The surface that this nanobody covers combines several β-strands, the loops around them and one face of a helix. It belongs to a YwqK family antitoxin from Paenibacillaceae. All structures and outcomes here are computed predictions, and none comes from an assay.

Target sequence: MEKIVDEEMLDYDDDIRTYCDQPFTGIGYVKYPNGVTKRETHYKDGFPHGFRREWFPNGKIQTEYELRRGKVHGRRTYWHSNDSIRSIGHYEWGVELDYTEWSENGELIEKRKLDPESPDSNYKILLKFREHYSKYENL

Starting nanobody: QLQLVESGGGLVQAGGSMRLSCAASRNLNNFYFGWHRQAPGKQRELVAKIFFGIYIYADSVKGRFTISRDNTKNTVYLQMNSLKVEDTAVYYCAAYDLADTDYYWGQGTQVTVSS

Structure prediction before any mutation:
């Protein structure tokens, strides 16, 4: 049975969240003072894993992103408060692969792509993380 | 939630040295760290970053600046040697959270290099 708990009921043991002294698997939520859900995070074995979603105080979606073992892995989408898309990015083990951002009226603000040839690129980090985390990609 | 506090800035003469520190309010196991700087009228730029044994430096500071990390103190350092007037800027400590892909920034510390 999937547990759904207020994140205030979760503890930390080093880097993982626990519930009743066990690594937490389930959904943790945070609410605004008015009771509207602010954030939901899926957990597996104490790590954020699955989806995390955040909402504006009016209940509209603000962010949605995929996670594995506590790191963003997959697509991240962020919205403006007027329901238009603010940004879309793709990540692997927390490393940004690409990112595009638009204004509230749809005008392109910024576009980035990971450049392996740039001296300040995170490409070397990505390669090291791929090697280290490859055993978790299919979990 | 995460708070970063820089210290160690100030006035220094060209050719001199200075060490910046960045203390974090909690352990940093799922974070990367960097120093950025912003000179008057310019965009904020990366100076150095450190993660998992990998070090990246801006070309303008290579051989002069060294980033390091002390996990037992939750502190990141920037050692700046052979300082130039062009290094004058506000220096910001930044932590990158792998769990939300956002940067967390300190308040900044002024470094002024006089000729």
């Amino acid at each position: 049975m999937e547990k759904i708990v207020d994140e205030e009921m979760l503890d930390y043991d080093d880097d993982i969240r626990t519930y009743c002294d066990q690594p937490f698997t389930g959904i943790g939520y945070v609410k605004y003072p008015n009771g509207v859900t602010k954030r939901e995070t899926h957990y597996k074995d104490g790590f954020p894993h699955g989806f995390r979603r955040e909402w504006f105080p009016n209940g509209k979606i603000q962010t949605e992103y995929e996670l594995r073992r506590g790191k963003v892995h997959g697509r991240r989408t962020y919205w403006h408060s007027n329901d238009s898309i603010r940004s879309i990015g793709h990540y692997e083990w927390g490393v940004e692969l690409d990112y595009t951002e638009w204004s509230e009226n749809g005008e392109l603000i910024e576009k980035r792509k990971l450049d392996p040839e740039s001296p300040d690129s995170n490409y070397k980090i990505l390669l090291k993380f791929r090697e280290h985390y490859s055993k978790y990609e299919n979990l | 939630q995460l708070q970063l506090v820089e210290s160690g800035g100030g006035l220094v003469q060209a050719g001199g040295s200075m060490r910046l520190s960045c203390a974090a309010s909690r352990n940093l196991n799922n974070f990367y760290f960097g120093w950025h700087r912003q000179a008057p009228g310019k965009q904020r730029e990366l100076v150095a970053k450190i993660f998992f044994g990998i070090y990246i430096y801006a070309d303008s500071v290579k051989g002069r600046f060294t980033i390091s990390r002390d996990n037992t103190k939750n502190t990141v350092y920037l050692q700046m040697n052979s300082l130039k007037v062009e290094d004058t800027a506000v220096y910001y400590c930044a932590a990158y959270d792998l769990a939300d892909t956002d940067y967390y920034w300190g308040q900044g510390t002024q470094v002024t290099v006089s000729s």

Numbering runs sequentially along each chain and follows no antibody scheme. At the start, the binder's CDR3 lies against target Lys71, Val72, Arg76, Tyr91 and Gly94. CDR2 meets the target helix at Asn122, Ile125, Lys128 and Phe129, while CDR1 touches the same helix and hydrogen-bonds to target Asp15, Gly70 and Lys71. Each variant is made from, and compared with, the current lead, initially the starting nanobody.

Ala99Gly+Asp100Thr, in CDR3, is predicted to bind better and becomes the current lead. Binder residue 99 still only grazes the target strands, and residue 100 keeps its backbone hydrogen bond to target Arg76. Farther away, binder Ile56 gains contact with target Ile125, and binder Phe52 leaves target Lys128. Glycine may let the loop settle more easily, but the local contacts do not explain the gain, and neither edit is tested alone.

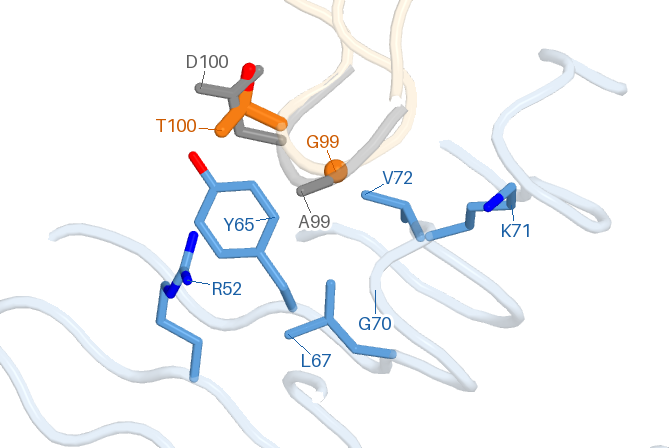
Ala99Gly+Asp100Thr near target Arg52, Tyr65, Leu67 and Val72, with old side chains in gray, new ones in orange and target residues in blue. These views use one predicted model apiece and draw its polar contacts as dashes; some don't hold up in repeat predictions, and the text doesn't count them.

With Ile54Val, in CDR2, computed binding goes up, and the edit is kept. Isoleucine touches only target Lys128, whereas valine rests against target Lys124, Ile125 and Lys128. Binder Tyr32 and Phe51 also gain contact with target Ile125, and binder Phe52 returns to target Lys128, although binder Ile56 leaves Ile125. Being one carbon smaller, valine probably lets the neighboring side chains fit the helix more closely.

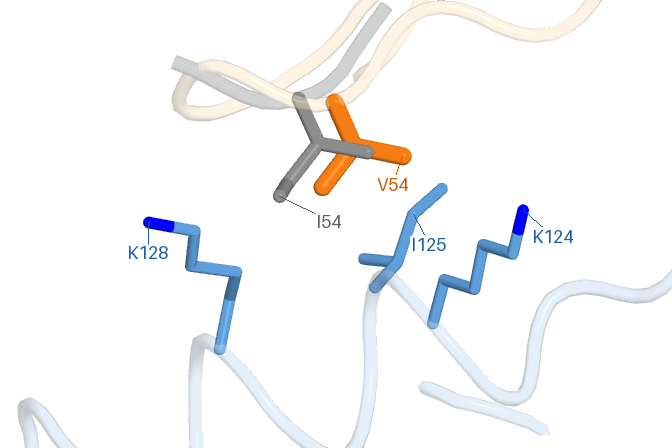
Ile54Val with target Lys124, Ile125 and Lys128.

Asn29Arg+Tyr32His+Leu98Trp is predicted to bind far worse and is dropped. In the current lead, binder Asn29 hydrogen-bonds to target Asp15, binder Tyr32 does so to target Asn122, and binder Leu98 nestles among target Lys71, Gly94 and Phe129. The variant cannot be placed reliably on the target, so its contacts are unknown. Tryptophan may be too bulky for the leucine site, but any of the three edits could contribute.

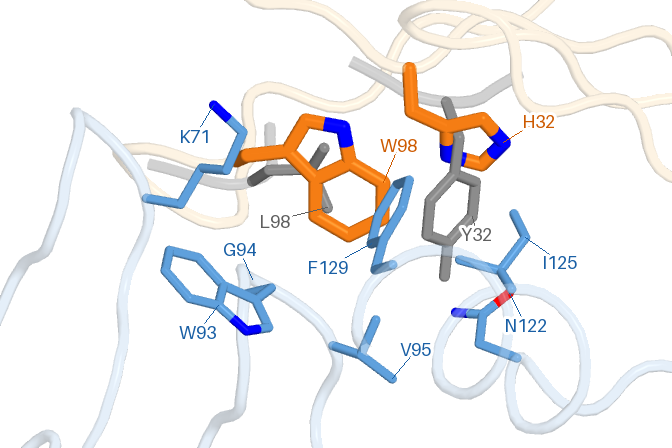
Leu98Trp and Tyr32His with target Lys71, Gly94, Asn122, Ile125 and Phe129.

Tyr32Arg+Ile56Val+Gly99Asn is computed to be strongly unfavorable, so the current lead stands. Binder Arg32 still touches target Ile125 but loses Asn122, and binder Val56 gives up target Asp120 and merely brushes Pro119. Binder Asn99 adds hydrogen bonds to target Arg52 and the backbone of Gly70. New hydrogen bonds thus guarantee nothing: polar groups must shed water to form them, and the accompanying edits may cost more than the bonds return.

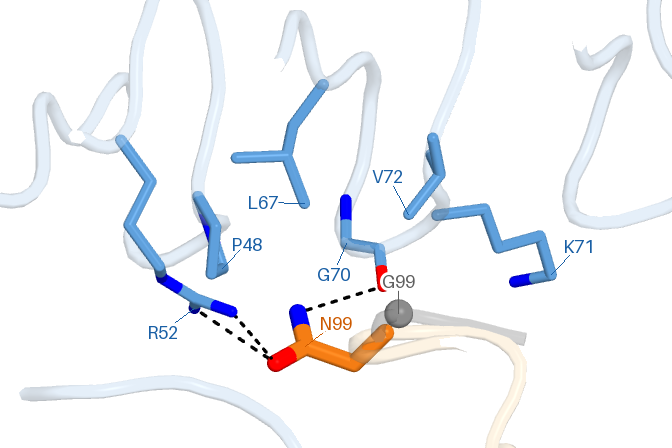
Gly99Asn with target Arg52, Leu67, Gly70, Lys71 and Val72.

Tyr32Ile, in CDR1, is predicted to stabilize the complex and is carried forward. Isoleucine stays against target Ile125 while giving up the tyrosine's hydrogen bond and packing with target Asn122. Binder Ile56 also loses contact with target Asp120. The hydrogen bond appears dispensable, and a compact nonpolar side chain may simply be a better partner for the target's isoleucine.

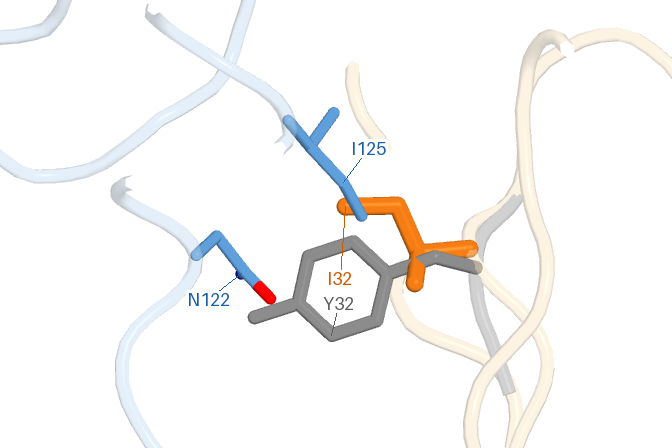
Tyr32Ile with target Asn122 and Ile125.

Phe51Tyr, in CDR2, leaves computed binding about the same and is not adopted. Either ring lies against target Ile125 and Phe129, and the added hydroxyl finds no steady partner on the target.

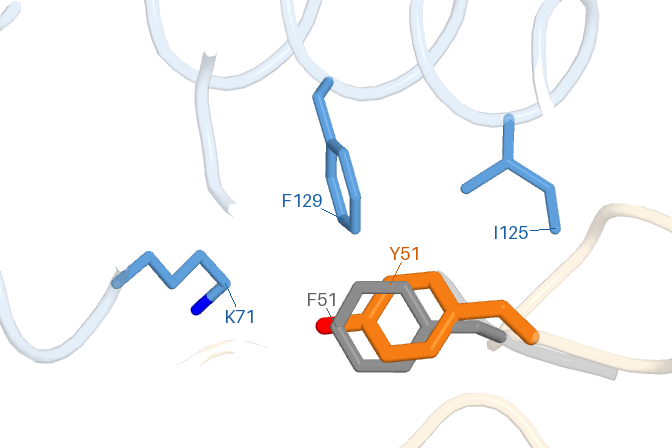
Phe51Tyr with target Lys71, Ile125 and Phe129.

With Leu98Asp, computed binding goes down sharply, and leucine stays. Besides touching target Lys71, Gly94 and Phe129, this CDR3 leucine forms a backbone-to-backbone hydrogen bond with target Val72. The aspartate variant yields no trustworthy arrangement of the complex. Here a single edit is responsible, probably because it removes nonpolar packing and puts a charge where water is hard to reach.

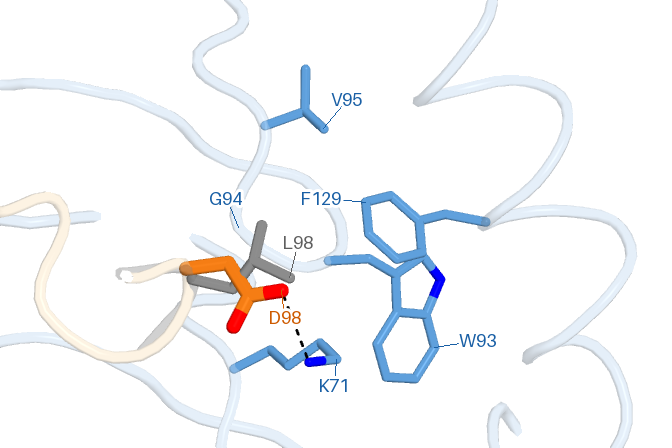
Leu98Asp with target Lys71, Trp93, Gly94, Val95 and Phe129.

Gly53Asp+Thr101Gln is predicted to destabilize the complex and is set aside. Binder Asp53 forms a salt bridge with target Lys128, where glycine has no lasting contact. In CDR3, Gln101 trades the threonine's hydrogen bond to target Arg76 for one to the backbone of target Gly94. Meanwhile, binder Phe52 comes away from target Lys128, Phe129 and His132. This variant alone cannot tell us which change carries the cost.

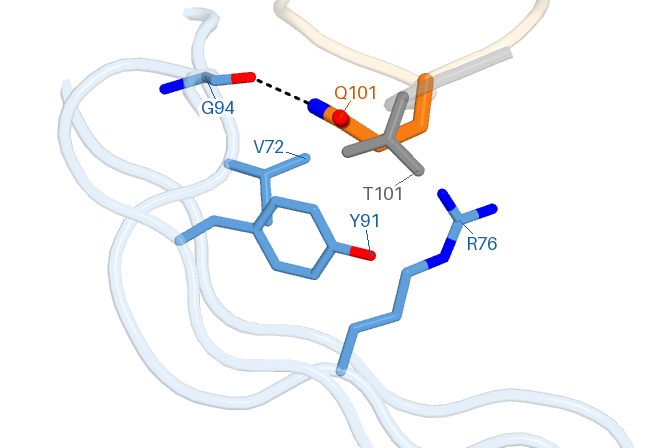
Thr101Gln with target Val72, Arg76, Tyr91 and Gly94.

Phe52Gly+Gly53Asp is computed to be favorable and becomes the current lead. Removing the ring at binder position 52 sacrifices its packing with target Lys128, Phe129 and His132. In return, binder Asp53 pairs with target Lys128, and the backbone of binder Gly99 gains a hydrogen bond to target Arg52. Glycine may give CDR2 the freedom to present the aspartate comfortably, but the gain belongs to the pair of edits.

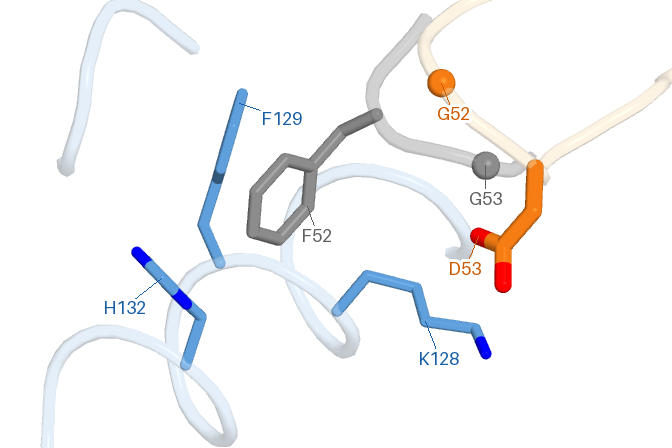
Phe52Gly+Gly53Asp with target Lys128, Phe129 and His132.

Leu98Met is predicted to bind worse and is discarded. Methionine touches the same target residues, Lys71, Gly94 and Phe129, and preserves the backbone bond to target Val72, so the contacts do not account for the loss. Plausibly, branched leucine matches the shape of the site better and has less flexibility to give up on binding.

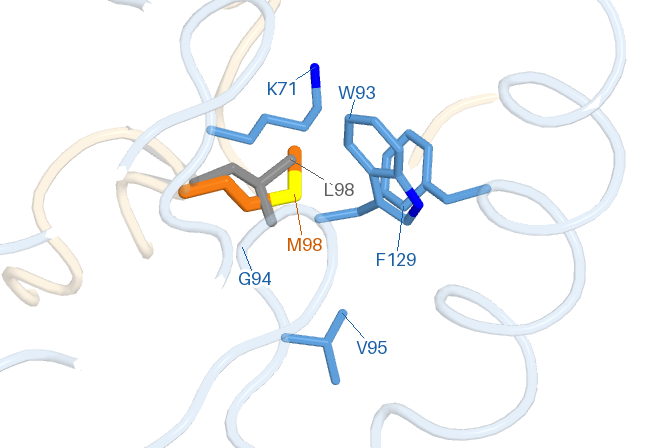
Leu98Met with target Lys71, Trp93, Gly94, Val95 and Phe129.

When Thr101Gln is made alone, computed binding goes down, and threonine is retained. Glutamine lies against target Val72, Arg76 and Tyr91, but again exchanges the hydrogen bond to Arg76 for one to the Gly94 backbone. Binder Tyr96 also loses its packing against target Gly94. The short threonine, with a methyl for packing and a hydroxyl for the arginine, seems the better fit. This edit may therefore explain some of the loss in Gly53Asp+Thr101Gln.

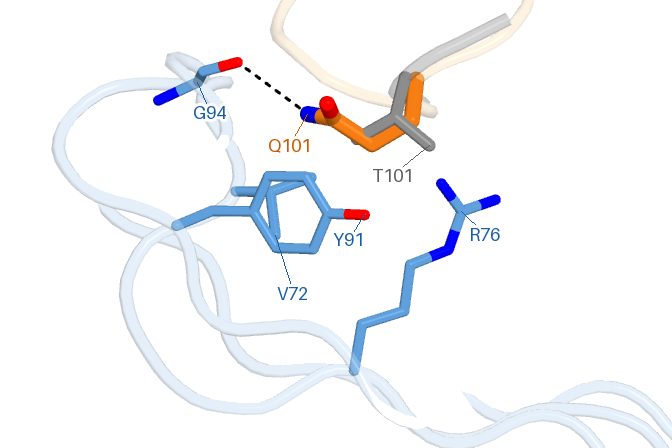
Thr101Gln beside target Val72, Arg76, Tyr91 and Gly94.

Tyr103Trp is computed to be roughly neutral, leaving the current lead in place. Neither aromatic side chain at this CDR3 position makes lasting contact with the target, so the larger ring presumably has nothing to add.

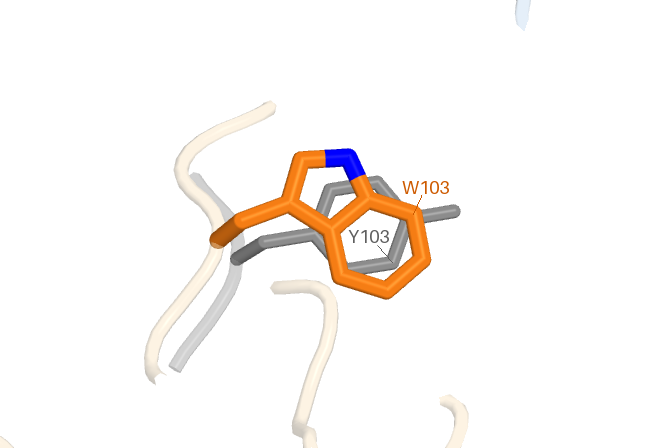
Tyr103Trp, with no target residue near enough to be drawn.

Phe33Met+Phe51Tyr+Tyr55Thr is predicted to bind better, and all three edits are kept. Binder Tyr51 covers target Ile125 and Phe129 just as phenylalanine does, while binder positions 33 and 55 have no steady target partner before or after. The contacts leave this gain unexplained. Since Phe51Tyr alone is neutral in an earlier lead, the other edits may help by shaping the loops, though a joint effect is also possible.

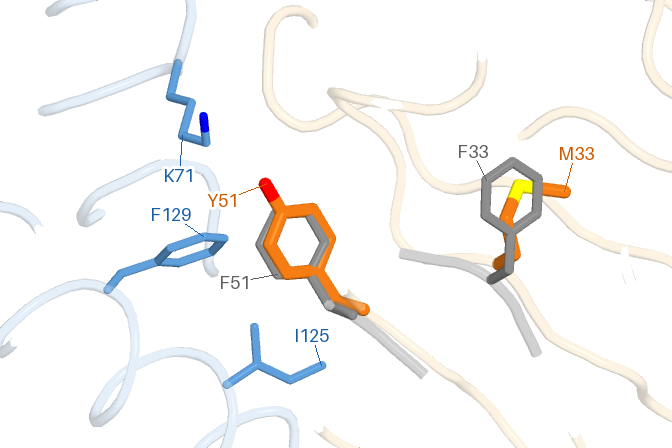
Phe51Tyr and Phe33Met with target Lys71, Ile125 and Phe129.

Val54Gln makes little difference to computed binding, and valine stays. Glutamine keeps contact with target Ile125 and Lys128 but not Lys124, and the salt bridge from binder Asp53 to target Lys128 disappears. Either glutamine compensates in some way, or that bridge is worth little by itself, as is common for charge pairs exposed to water.

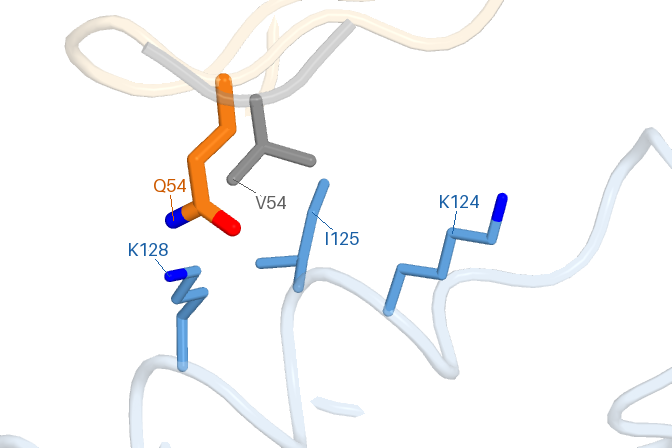
Val54Gln with target Lys124, Ile125 and Lys128.

Asp53Tyr+Leu98Tyr is predicted to destabilize the complex severely and is rejected. It removes both the charge that pairs with target Lys128 and the leucine seated among target Lys71, Gly94 and Phe129. The modelled placement is too uncertain to reveal new contacts. Given the other edits at binder position 98, an ill-fitting ring there is the likelier cause, although the two edits are not separated.

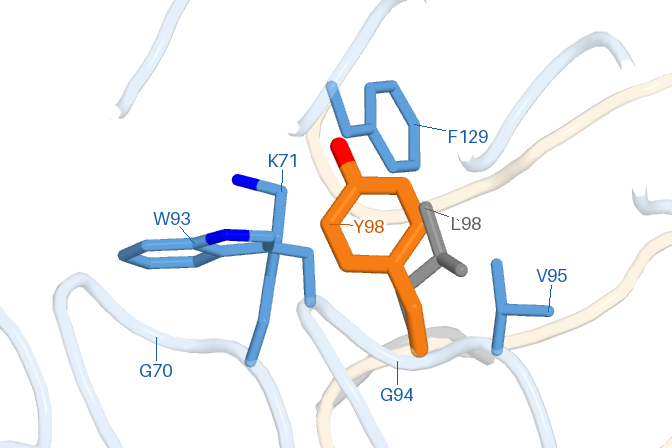
Leu98Tyr with target Gly70, Lys71, Trp93, Gly94 and Phe129.

With Tyr57Lys+Thr100Ser, computed binding is essentially unchanged, and neither edit is taken up. Binder Tyr57 only skims target Pro119, and lysine makes no persistent contact. Binder residue 100 bonds to target Arg76 through its backbone, which serine supplies just as threonine does.

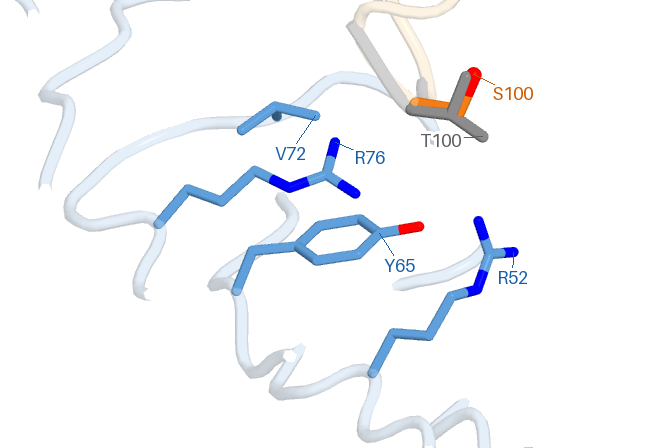
Thr100Ser with target Arg52, Tyr65, Val72 and Arg76.

The best design overall is the lead produced by Phe33Met+Phe51Tyr+Tyr55Thr, which also carries Tyr32Ile, Phe52Gly, Gly53Asp, Ile54Val, Ala99Gly and Asp100Thr. It is predicted to bind far better than the starting nanobody, and its interface is modelled with confidence.

Final sequence: QLQLVESGGGLVQAGGSMRLSCAASRNLNNFIMGWHRQAPGKQRELVAKIYGDVTIYADSVKGRFTISRDNTKNTVYLQMNSLKVEDTAVYYCAAYDLGTTDYYWGQGTQVTVSS

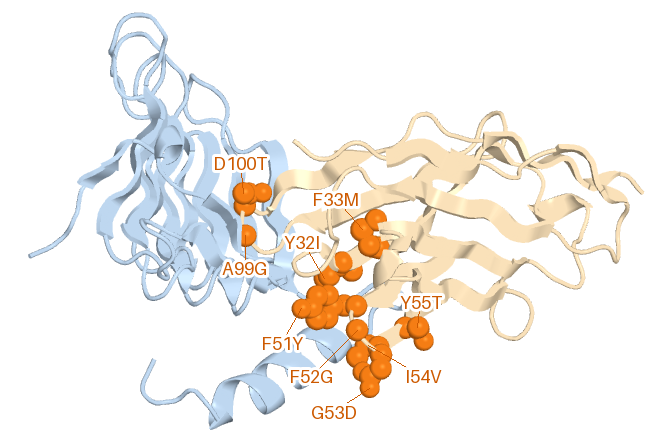
The whole final complex, with the target in pale blue, the binder in pale orange and side chains that differ from the start as orange spheres.

Along the target's strands, the predictions favor a closely fitted CDR3. Binder Leu98 is the clearest requirement, reaching from target Lys71 and Gly94 to Phe129 on the helix while its backbone bonds to Val72. Binder Thr101 combines packing with a hydrogen bond to target Arg76. Binder positions 99 and 100 bond through their backbones, and small residues suit them: glycine at 99, and threonine or serine at 100.

Against the helix, the predictions favor nonpolar cover for target Ile125, supplied by compact side chains at binder positions 32, 54 and 56 and an aromatic ring at 51, though 54 also tolerates glutamine. Binder Gly52 and Asp53 are favored as a pair near target Lys128. Binder Asn27, Asn29, Asn30, Lys49 and Tyr96 add hydrogen bonds whose individual worth is untested.

The predictions argue against replacing binder Leu98 with a charged residue, methionine or, probably, a bulky ring, and against lengthening Thr101 to glutamine. They also warn against judging an edit by the hydrogen bonds it adds, since on this surface side-chain fit appears to be the better guide.